Mutating an antibody Fv against a glyoxalase family protein

The target was a glyoxalase family protein from Cereibacter, possibly a single domain of it: MIDQCSLHVTDLERSRCFYDAALGRLGIPTGRAARSGVHWVGDGVEAFSINEIRSGRNARQVREAHLAFVARSRPAVDAFHAAALRAGGRNDREPGLRPEYHPNYYAALVLDPDGHRIEAVCHTPD

The starting Fv, numbered sequentially along each chain, was: VH: QVQLQESGPGLVAPSQSLSITCTVSGFSPRNYVDNWVRQPPGKGLEWLGMIGRFGNTGYNSALKSRLSISKDNSKSQVFLKMNSLHTDDTARYYCAREIDLIMDYWGQGTTVTVSS VL: DIVLTQSPASLSASVGETVTITCRASGNVKDLLAWYQQKQGKSPQLLVYYADELADGVPSRFSGSGSGTQYSLKINSLQPDDFGSYYCQHASLPLTFGGGTKLEIK

Predicted structure:
């Protein structure tokens, strides 16, 4: 379906720390440095990455994105949110049910250091 | 190997400010979250605040207006400042390392007495 | 802010007994609960994290359990070294501690 997803960030080390902390609670291994960014592996594929936009005086503002990651349990959603807030994220929506999507949709949302909206969602019952 | 040590003034007058330094070894505050916790004599533990790896802070809601936490990664030091002291601020003050949402190592604490 | 209510506030028990200390939250603490032991005049020490995981070096006679708003610390076969105060703590910001439970050995 999706081969790759990449986000632009303004400070690579800061954002790597954020994503390692938050995605680690979802069972995603620590990201690997590559030529131009940091990559995380999901299901044996490097499907998510961050790349530093040039941060000089001419750098463009990073545009917001919304990306949701799968969590295997509701406690993992809760831990994702707590870890993200430690690692420089901001609260967007506390962990909880969203039955307007379906009865077991349990999710949390945070803003990453650049304002990207990052969600963790669990679809299975408690 | 992992060690935290608090250093503070001991005795401070009311209305003055408190400054405590947590010096750490066996790890870098660049890589961990650091927390401050106090314990008044004969009472329970009270969380004061934390500082994350990149300087983001969170504070106890009731004390937020009086607290400031900072750090110097190059010196392996974390700092607590509290303004406008009251006698009720008399306590043992601890710093603690946090990893994976848990406080796994604590300093021995330093006692601060707020008295005329 | 979440309030953690520990019960009982104090407890006397004999060596060899089994005791249980409870921690009730005023709201959803999302199973991110830790337990600490503090012996007289010492710093707190981590016993349990994530509600039911034992910290390294903690004897297996200690166990944590619970979910949602209700959590427990159980100590089997009390030893003389187990007396002191016990605190629960949740990991969501702002962090809070329970009021403590003082365990006295008869």
């Amino acid at each position: 379906m999706i081969d790759q997803c990449s986000l632009h960030v303004t400070d690579l080390e800061r954002s790597r720390c954020f994503y390692d902390a938050a995605l680690g609670r979802l069972g995603i291994p620590t990201g690997r440095a590559a030529r131009s960014g940091v990559h995380w592996v999901g299901d044996g594929v490097e499907a998510f990455s961050i790349n530093e936009i040039r941060s000089g005086r001419n750098a463009r503002q990073v545009r917001e994105a919304h990306l949701a990651f799968v969590a295997r349990s509701r406690p993992a959603v809760d831990a994702f949110h707590a870890a993200a807030l430690r690692a420089g994220g901001r609260n967007d929506r506390e962990p909880g049910l969203r039955p307007e999507y379906h009865p077991n949709y349990y999710a949390a949302l945070v803003l990453d250091p650049d304002g990207h909206r990052i969600e963790a969602v669990c679809h299975t019952p408690d | 190997q992992v060690q935290l040590q608090e250093s503070g003034p001991g005795l401070v007058a009311p209305s003055q400010s408190l400054s405590i330094t947590c010096t750490v070894s066996g790890f870098s505050p660049r890589n961990y979250v650091d927390n401050w916790v106090r314990q008044p004599p004969g009472k329970g533990l009270e969380w004061l605040g934390m500082i994350g790896r990149f300087g983001n802070t969170g504070y106890n809601s009731a004390l937020k207006s009086r607290l400031s936490i900072s750090k110097d990664n190059s010196k392996s030091q974390v700092f607590l400042k509290m303004n406008s002291l009251h006698t009720d601020d008399t306590a043992r003050y601890y710093c603690a390392r946090e990893i994976d949402l848990i406080m796994d190592y604590w300093g021995q604490g330093t006692t601060v007495t707020v008295s005329s | 802010d979440i309030v953690l209510t520990q019960s009982p506030a104090s407890l006397s028990a004999s060596v060899g007994e089994t005791v249980t200390i409870t921690c009730r939250a005023s709201g959803n603490v999302k199973d991110l609960l830790a337990w600490y032991q503090q012996k007289q005049g010492k710093s707190p020490q981590l016993l349990v994290y994530y509600a039911d995981e034992l910290a390294d070096g903690v004897p297996s006679r200690f166990s944590g359990s619970g979910s949602g708003t209700q959590y427990s610390l159980k100590i089997n076969s009390l030893q003389p070294d187990d007396f002191g105060s016990y605190y629960c703590q949740h990991a969501s910001l702002p962090l809070t501690f329970g009021g403590g439970t003082k365990l006295e050995i008869k």

Nothing here was measured, and the structures and outcomes alike are computed predictions.

Trial 1. Heavy-chain N56→Q lengthened a CDR-H2 residue that hydrogen-bonded to the backbone of target L85 and R86 and rested against G88. The variant was predicted to bind far less tightly than the parent sequence, which stayed in place. No reliable binding arrangement emerged. Backbone partners have little freedom to adjust, so the extra methylene probably put the amide out of register.

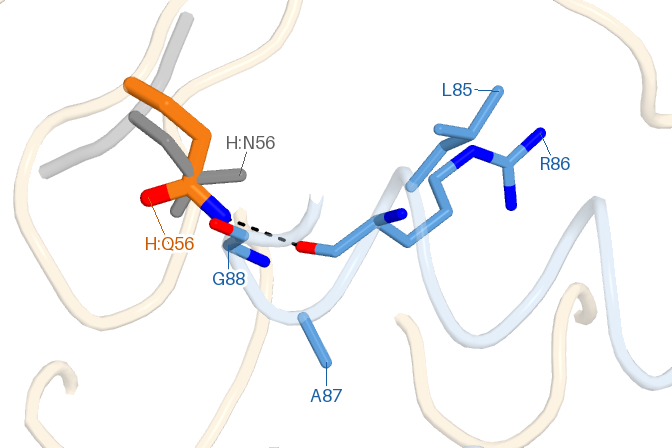
Heavy-chain N56→Q beside target L85, R86 and G88, with the old side chain gray, the new one orange and target residues blue. In every panel, a dashed line is a polar contact in that particular model; some don't hold up in repeat predictions, and the text doesn't count them.

Trial 2. Light-chain D31→E extended a CDR-L1 acid that only grazed target P75. Predicted binding was much poorer, and the mutation was discarded. The Fv could not be placed with confidence. So faint an original contact explains little, though the longer acid may have been repelled by nearby target D78.

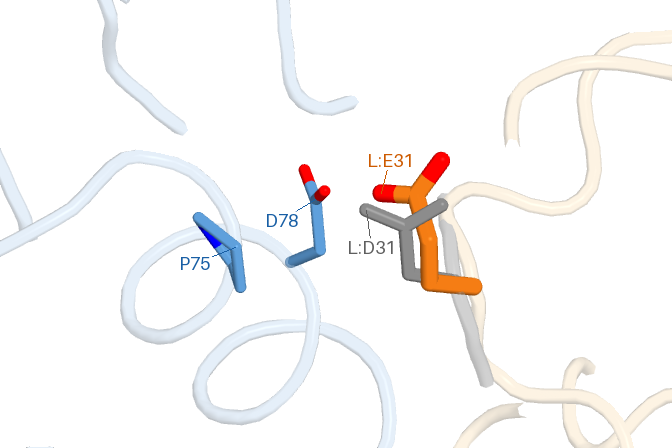
Light-chain D31→E near target P75 and D78.

Trial 3. Heavy-chain D100→Y replaced the CDR-H3 aspartate that formed a salt bridge with target R25. The variant was dropped, with far weaker predicted binding. Its position on the target was uncertain, but a bulky ring plausibly did not fit where a short polar group had met the arginine.

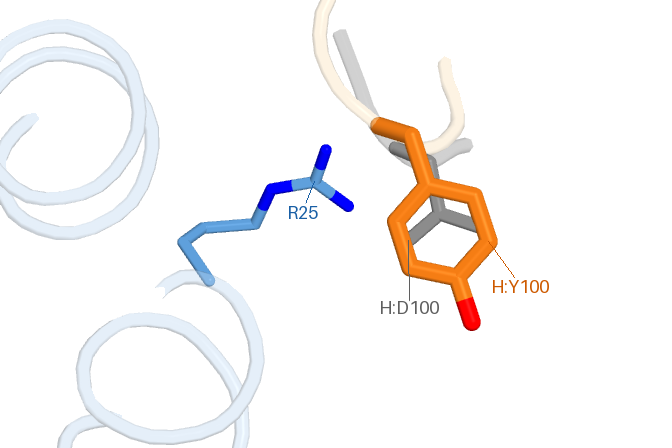
Heavy-chain D100→Y, overlaid on the parent's pose, with target R25.

Trial 4. Light-chain N28→F put an aromatic ring at a CDR-L1 position that brushed target Y106. The variant was expected to bind about as well as the parent sequence and was not adopted. The ring packed against target D126, while heavy-chain L101 lost contact with target A83, so gain and loss may have cancelled.

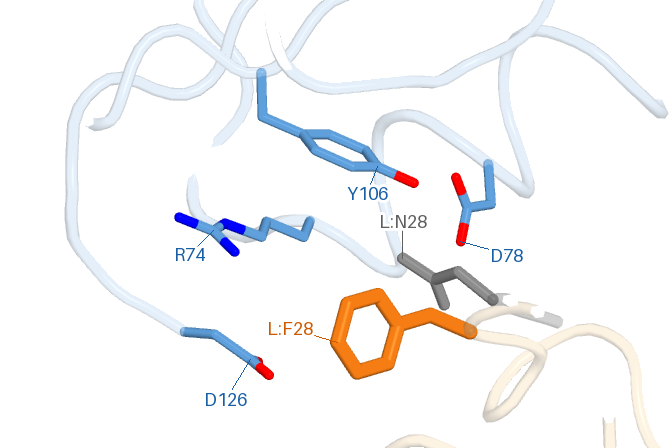
Light-chain N28→F near target Y106 and D126, with the parent overlaid on the new pose.

Trial 5. Heavy-chain F54→W enlarged the CDR-H2 ring that lay against target E13, R14 and C17. With this mutation, computed binding was much poorer, and phenylalanine stayed. No dependable complex was obtained. That stretch of helix may accommodate a phenyl ring but not the wider indole.

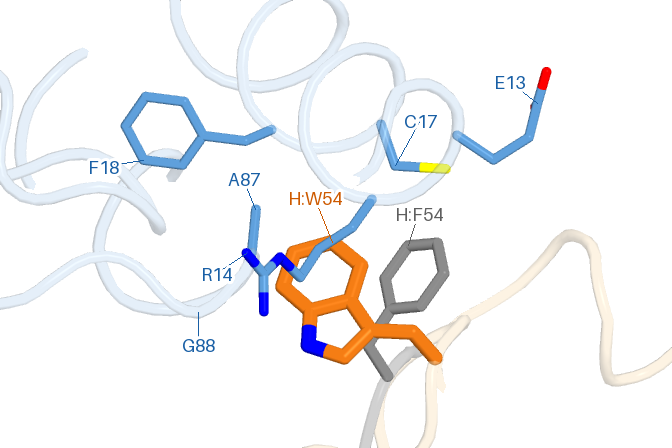
Heavy-chain F54→W among target residues including E13, R14 and C17.

Trial 6. Heavy-chain N31→V changed a CDR-H1 residue with no consistent target contact. The variant was a keeper: predicted to bind better, it became the parent sequence. Valine packed against target C17 and A21, a small nonpolar patch that probably suited it better than an amide. Neighboring heavy-chain R30 gained a salt bridge with target E13 and settled against target R16, despite their like charges. Heavy-chain N56 lost its hydrogen bond to target L85, and light-chain L32 its contact with target D78.

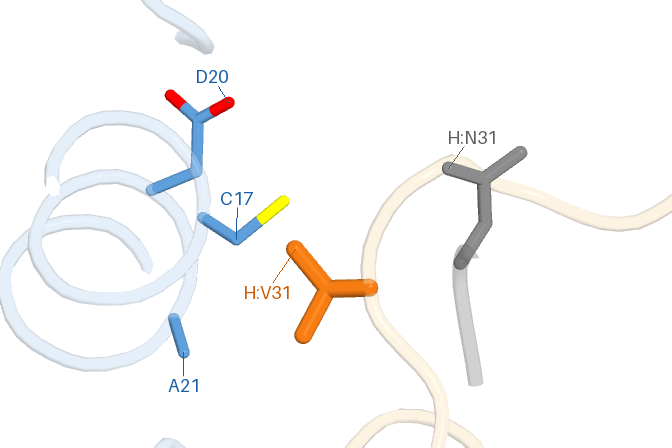
Heavy-chain N31→V with target C17, D20 and A21, the parent overlaid on the new pose.

Trial 7. Heavy-chain G58→N added a side chain at a CDR-H2 position that made no stable contact with the target. The variant was predicted to bind about as tightly as the parent sequence, so glycine remained. Asparagine found no partner either, which probably explains the indifference.

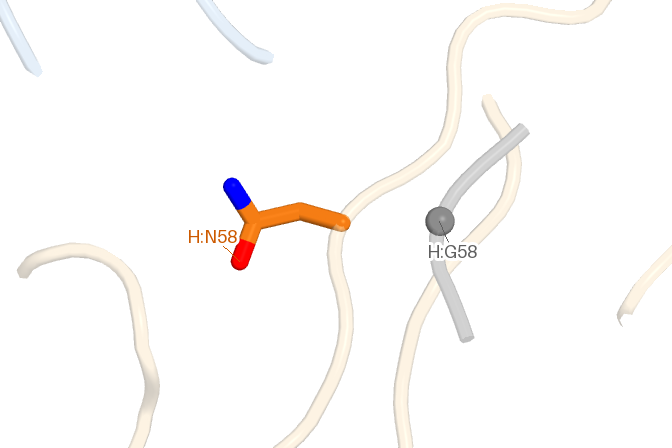
Heavy-chain G58→N, with no target residue close enough to draw.

Trial 8. Heavy-chain V31→N + I99→E removed the valine touching target C17 and A21 and charged a CDR-H3 position with no regular target partner. With both made, expected binding was far poorer, and the pair was rejected. Neither new residue engaged the target, and heavy-chain R30 lost its contacts with target E13 and R16. Losing the valine's packing likely contributed, but the trial could not separate the mutations.

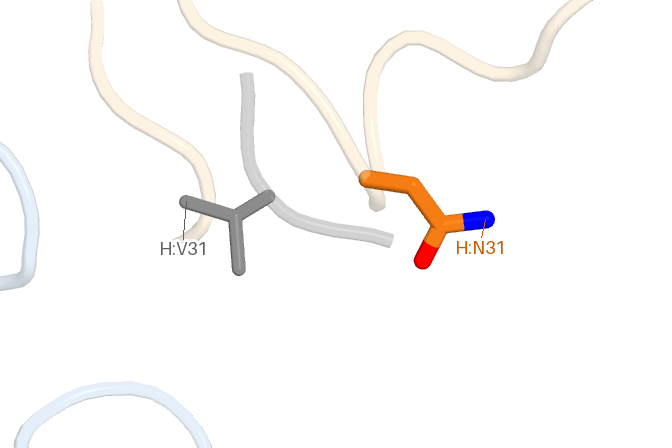
Heavy-chain V31→N, with the parent overlaid on the new pose and no target residue in range.

Trial 9. Light-chain L93→Q swapped a CDR-L3 leucine packed against target R86 for a polar residue. The variant was dropped for weaker predicted binding. Glutamine only skimmed target L85 and R86. Heavy-chain N35 and M50 gained contacts with that arginine, but light-chain A91 lost its backbone hydrogen bond to it, and heavy-chain R53 lost a salt bridge with target E13. Leucine probably better suited the nonpolar stem of target R86.

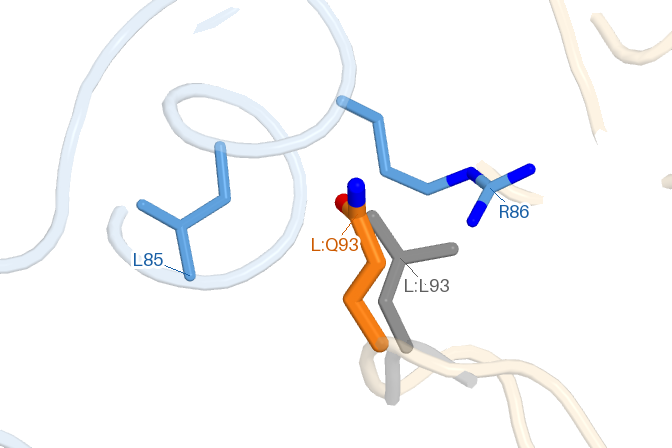
Light-chain L93→Q beside target L85 and R86.

Trial 10. Light-chain A91→L enlarged the CDR-L3 residue whose backbone hydrogen-bonded to target R86. The variant was predicted to bind more tightly than the parent sequence and replaced it. The hydrogen bond persisted, light-chain L32 regained target D78, and light-chain L93 reached target L85, although light-chain Y50 stopped packing against target R25. Leucine added no target contact itself, so it may have acted by bracing the surrounding loops.

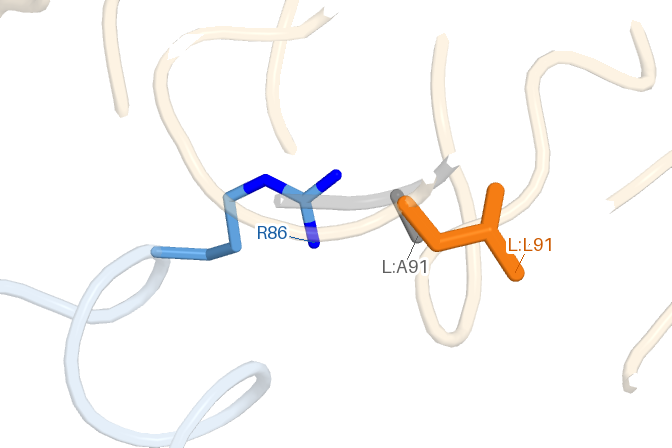
Light-chain A91→L beside target R86.

Trial 11. Heavy-chain E98→D shortened the CDR-H3 acid that formed a salt bridge with target R86. Modelled binding was much poorer, and glutamate was retained. Aspartate kept the bridge and even packed against the arginine, so the contacts do not explain the result. Making the same bridge with less reach may have strained the loop.

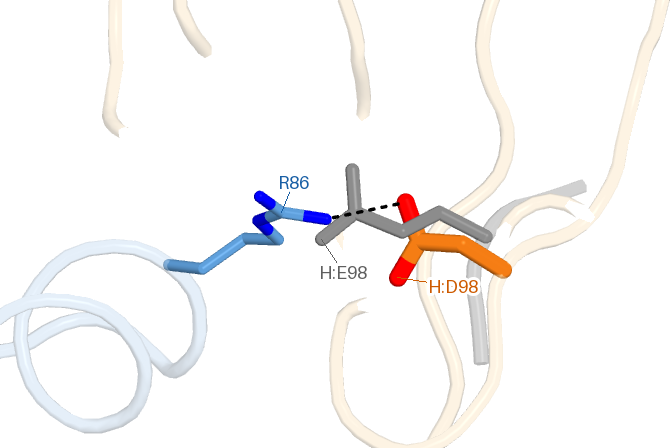
Heavy-chain E98→D beside target R86.

Trial 12. Heavy-chain F54→L + light-chain L32→D altered the ring on target E13, R14 and C17 and the CDR-L1 leucine on target D78 and A79. The pair was dropped, with far worse predicted binding. The complex had no trustworthy arrangement. Losing the flat ring, placing an acid beside target D78, or both could have been responsible.

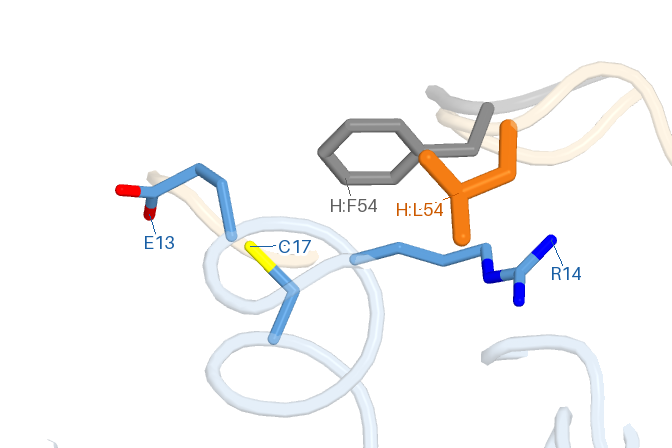
Heavy-chain F54→L, overlaid on the parent's pose, with target E13, R14 and C17.

Trial 13. Light-chain S92→N + L93→Y replaced a serine that lightly touched target A82 and R86 and the leucine lying against target L85 and R86. The variant was expected to bind much less tightly than the parent sequence and was set aside. Neither new residue held a contact, and other losses included the hydrogen bond from light-chain L91 to target R86. Together, the larger side chains may have displaced CDR-L3.

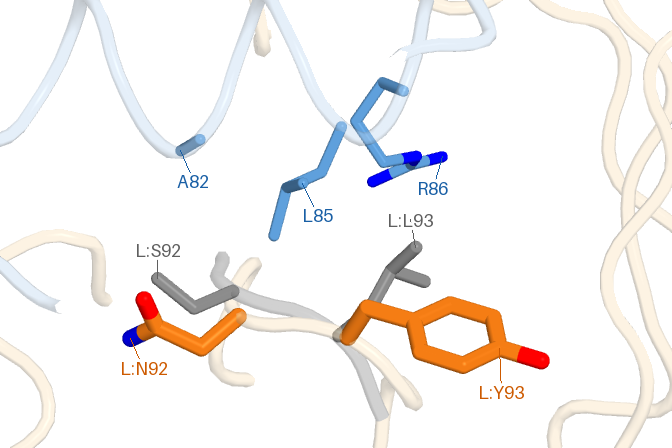
Light-chain S92→N + L93→Y near target A82, L85 and R86.

Trial 14. Light-chain K30→M + L95→P changed a CDR-L1 lysine resting on target D78 and P95 and a CDR-L3 leucine in marginal contact with target R86. With both made, computed binding was far poorer, and neither was kept. The binding geometry was unresolved. Methionine removed a positive charge beside an acid and proline may have distorted its loop, but neither effect was isolated.

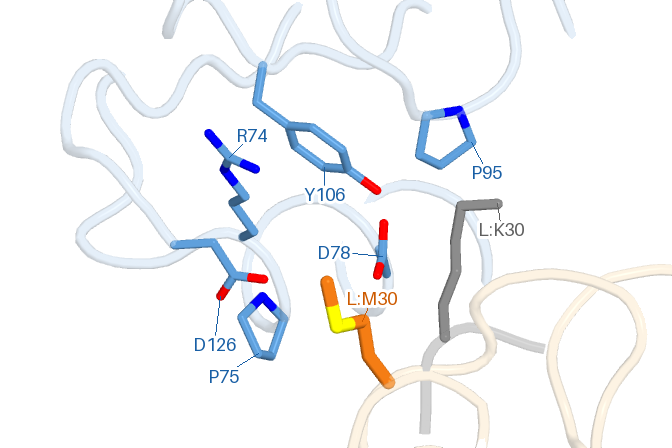
Light-chain K30→M among target residues including D78 and P95.

Trial 15. Light-chain L93→F exchanged the leucine on target L85 and R86 for an aromatic residue. The variant was dropped, as predicted binding fell sharply. Phenylalanine scarcely reached target R86, and light-chain L32 lost target D78. Since glutamine had also fared worse, this position seemed to need leucine's shape as well as its nonpolar character.

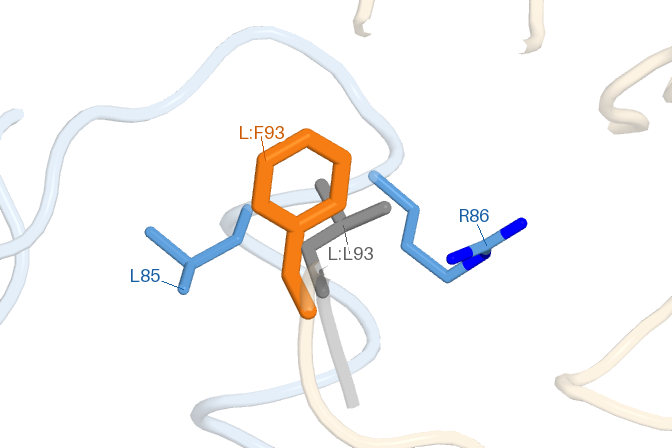
Light-chain L93→F beside target L85 and R86.

Trial 16. Heavy-chain V31→N, this time alone, reverted the valine on target C17 and A21. The variant was predicted to bind far less tightly than the parent sequence, so valine stayed. Asparagine again made no lasting contact, while heavy-chain R30 came away from target C17 and heavy-chain V33 from target R86. This supported the inference that nonpolar packing here steadied the wider interface.

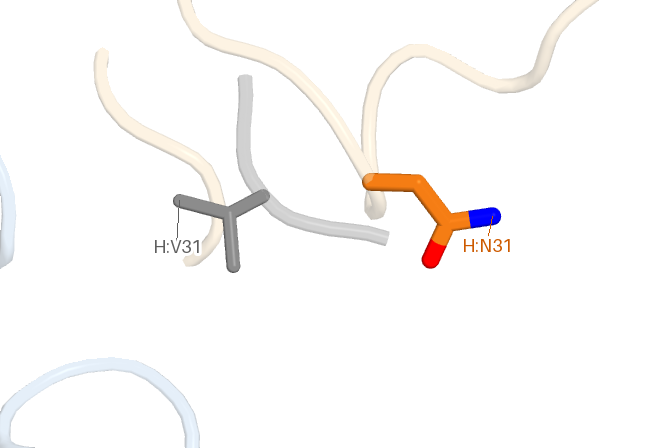
Heavy-chain V31→N, with the parent overlaid on the new pose and no target residue near enough to show.

Trial 17. Heavy-chain D100→N + light-chain D31→T neutralized two acids, the first paired with target R25 and the second by now without a steady partner. With both made, predicted binding was better, and the pair was kept. Asparagine hydrogen-bonded to and packed against target R25, while threonine just brushed target P75. Heavy-chain R53 gained packing against target C17, and light-chain L93 lost target L85. Unlike tyrosine, asparagine preserved aspartate's size, and threonine may have eased repulsion near target D78, but neither mutation can be credited alone.

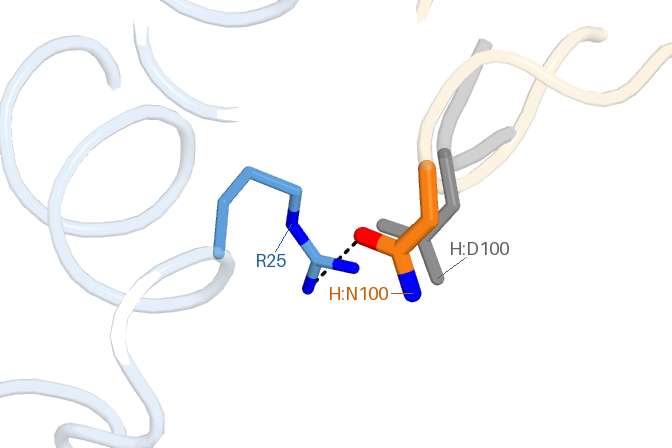
Heavy-chain D100→N beside target R25.

The best design carried heavy-chain N31→V + D100→N and light-chain D31→T + A91→L. It had a confidently modelled interface and was predicted to bind far better than the starting Fv.

Its sequence was: VH: QVQLQESGPGLVAPSQSLSITCTVSGFSPRVYVDNWVRQPPGKGLEWLGMIGRFGNTGYNSALKSRLSISKDNSKSQVFLKMNSLHTDDTARYYCAREINLIMDYWGQGTTVTVSS VL: DIVLTQSPASLSASVGETVTITCRASGNVKTLLAWYQQKQGKSPQLLVYYADELADGVPSRFSGSGSGTQYSLKINSLQPDDFGSYYCQHLSLPLTFGGGTKLEIK

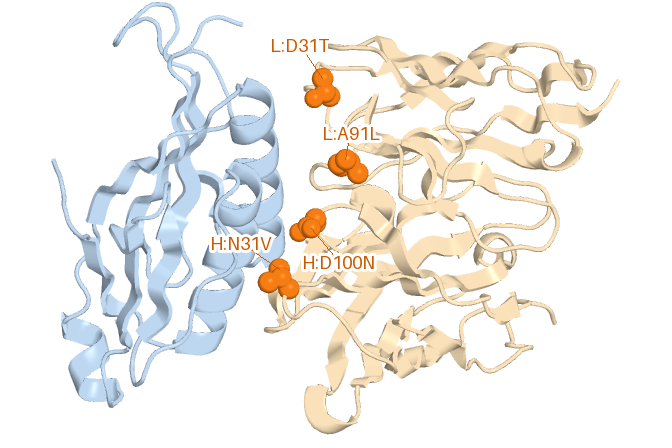
The final complex, with the target pale blue, the Fv pale orange and side chains that differ from the start as orange spheres.

The predictions favored a binder that surrounded target R86. That meant a full-length glutamate at heavy-chain 98, a short amide at heavy-chain 56 for the target backbone, and nonpolar packing from heavy-chain V33 and L101 and light-chain L93. Leucine was preferred to alanine at light-chain 91, whose backbone bonded to the same arginine.

Along the target helix from E13 to A21, they favored phenylalanine at heavy-chain 54 and valine at heavy-chain 31, with heavy-chain R30 and R53 pairing with target E13. Light-chain K30 and L32 covered the region around target D78. Target R25 was met by light-chain Y50 and a short polar residue at heavy-chain 100, where asparagine was favored in combination with light-chain T31.

The predictions disfavored larger rings at heavy-chain 54, tyrosine at heavy-chain 100, polar or aromatic replacements for light-chain L93, and a longer acid at light-chain 31. At heavy-chain 56 and 98, even one methylene more or less, respectively, carried a large predicted cost.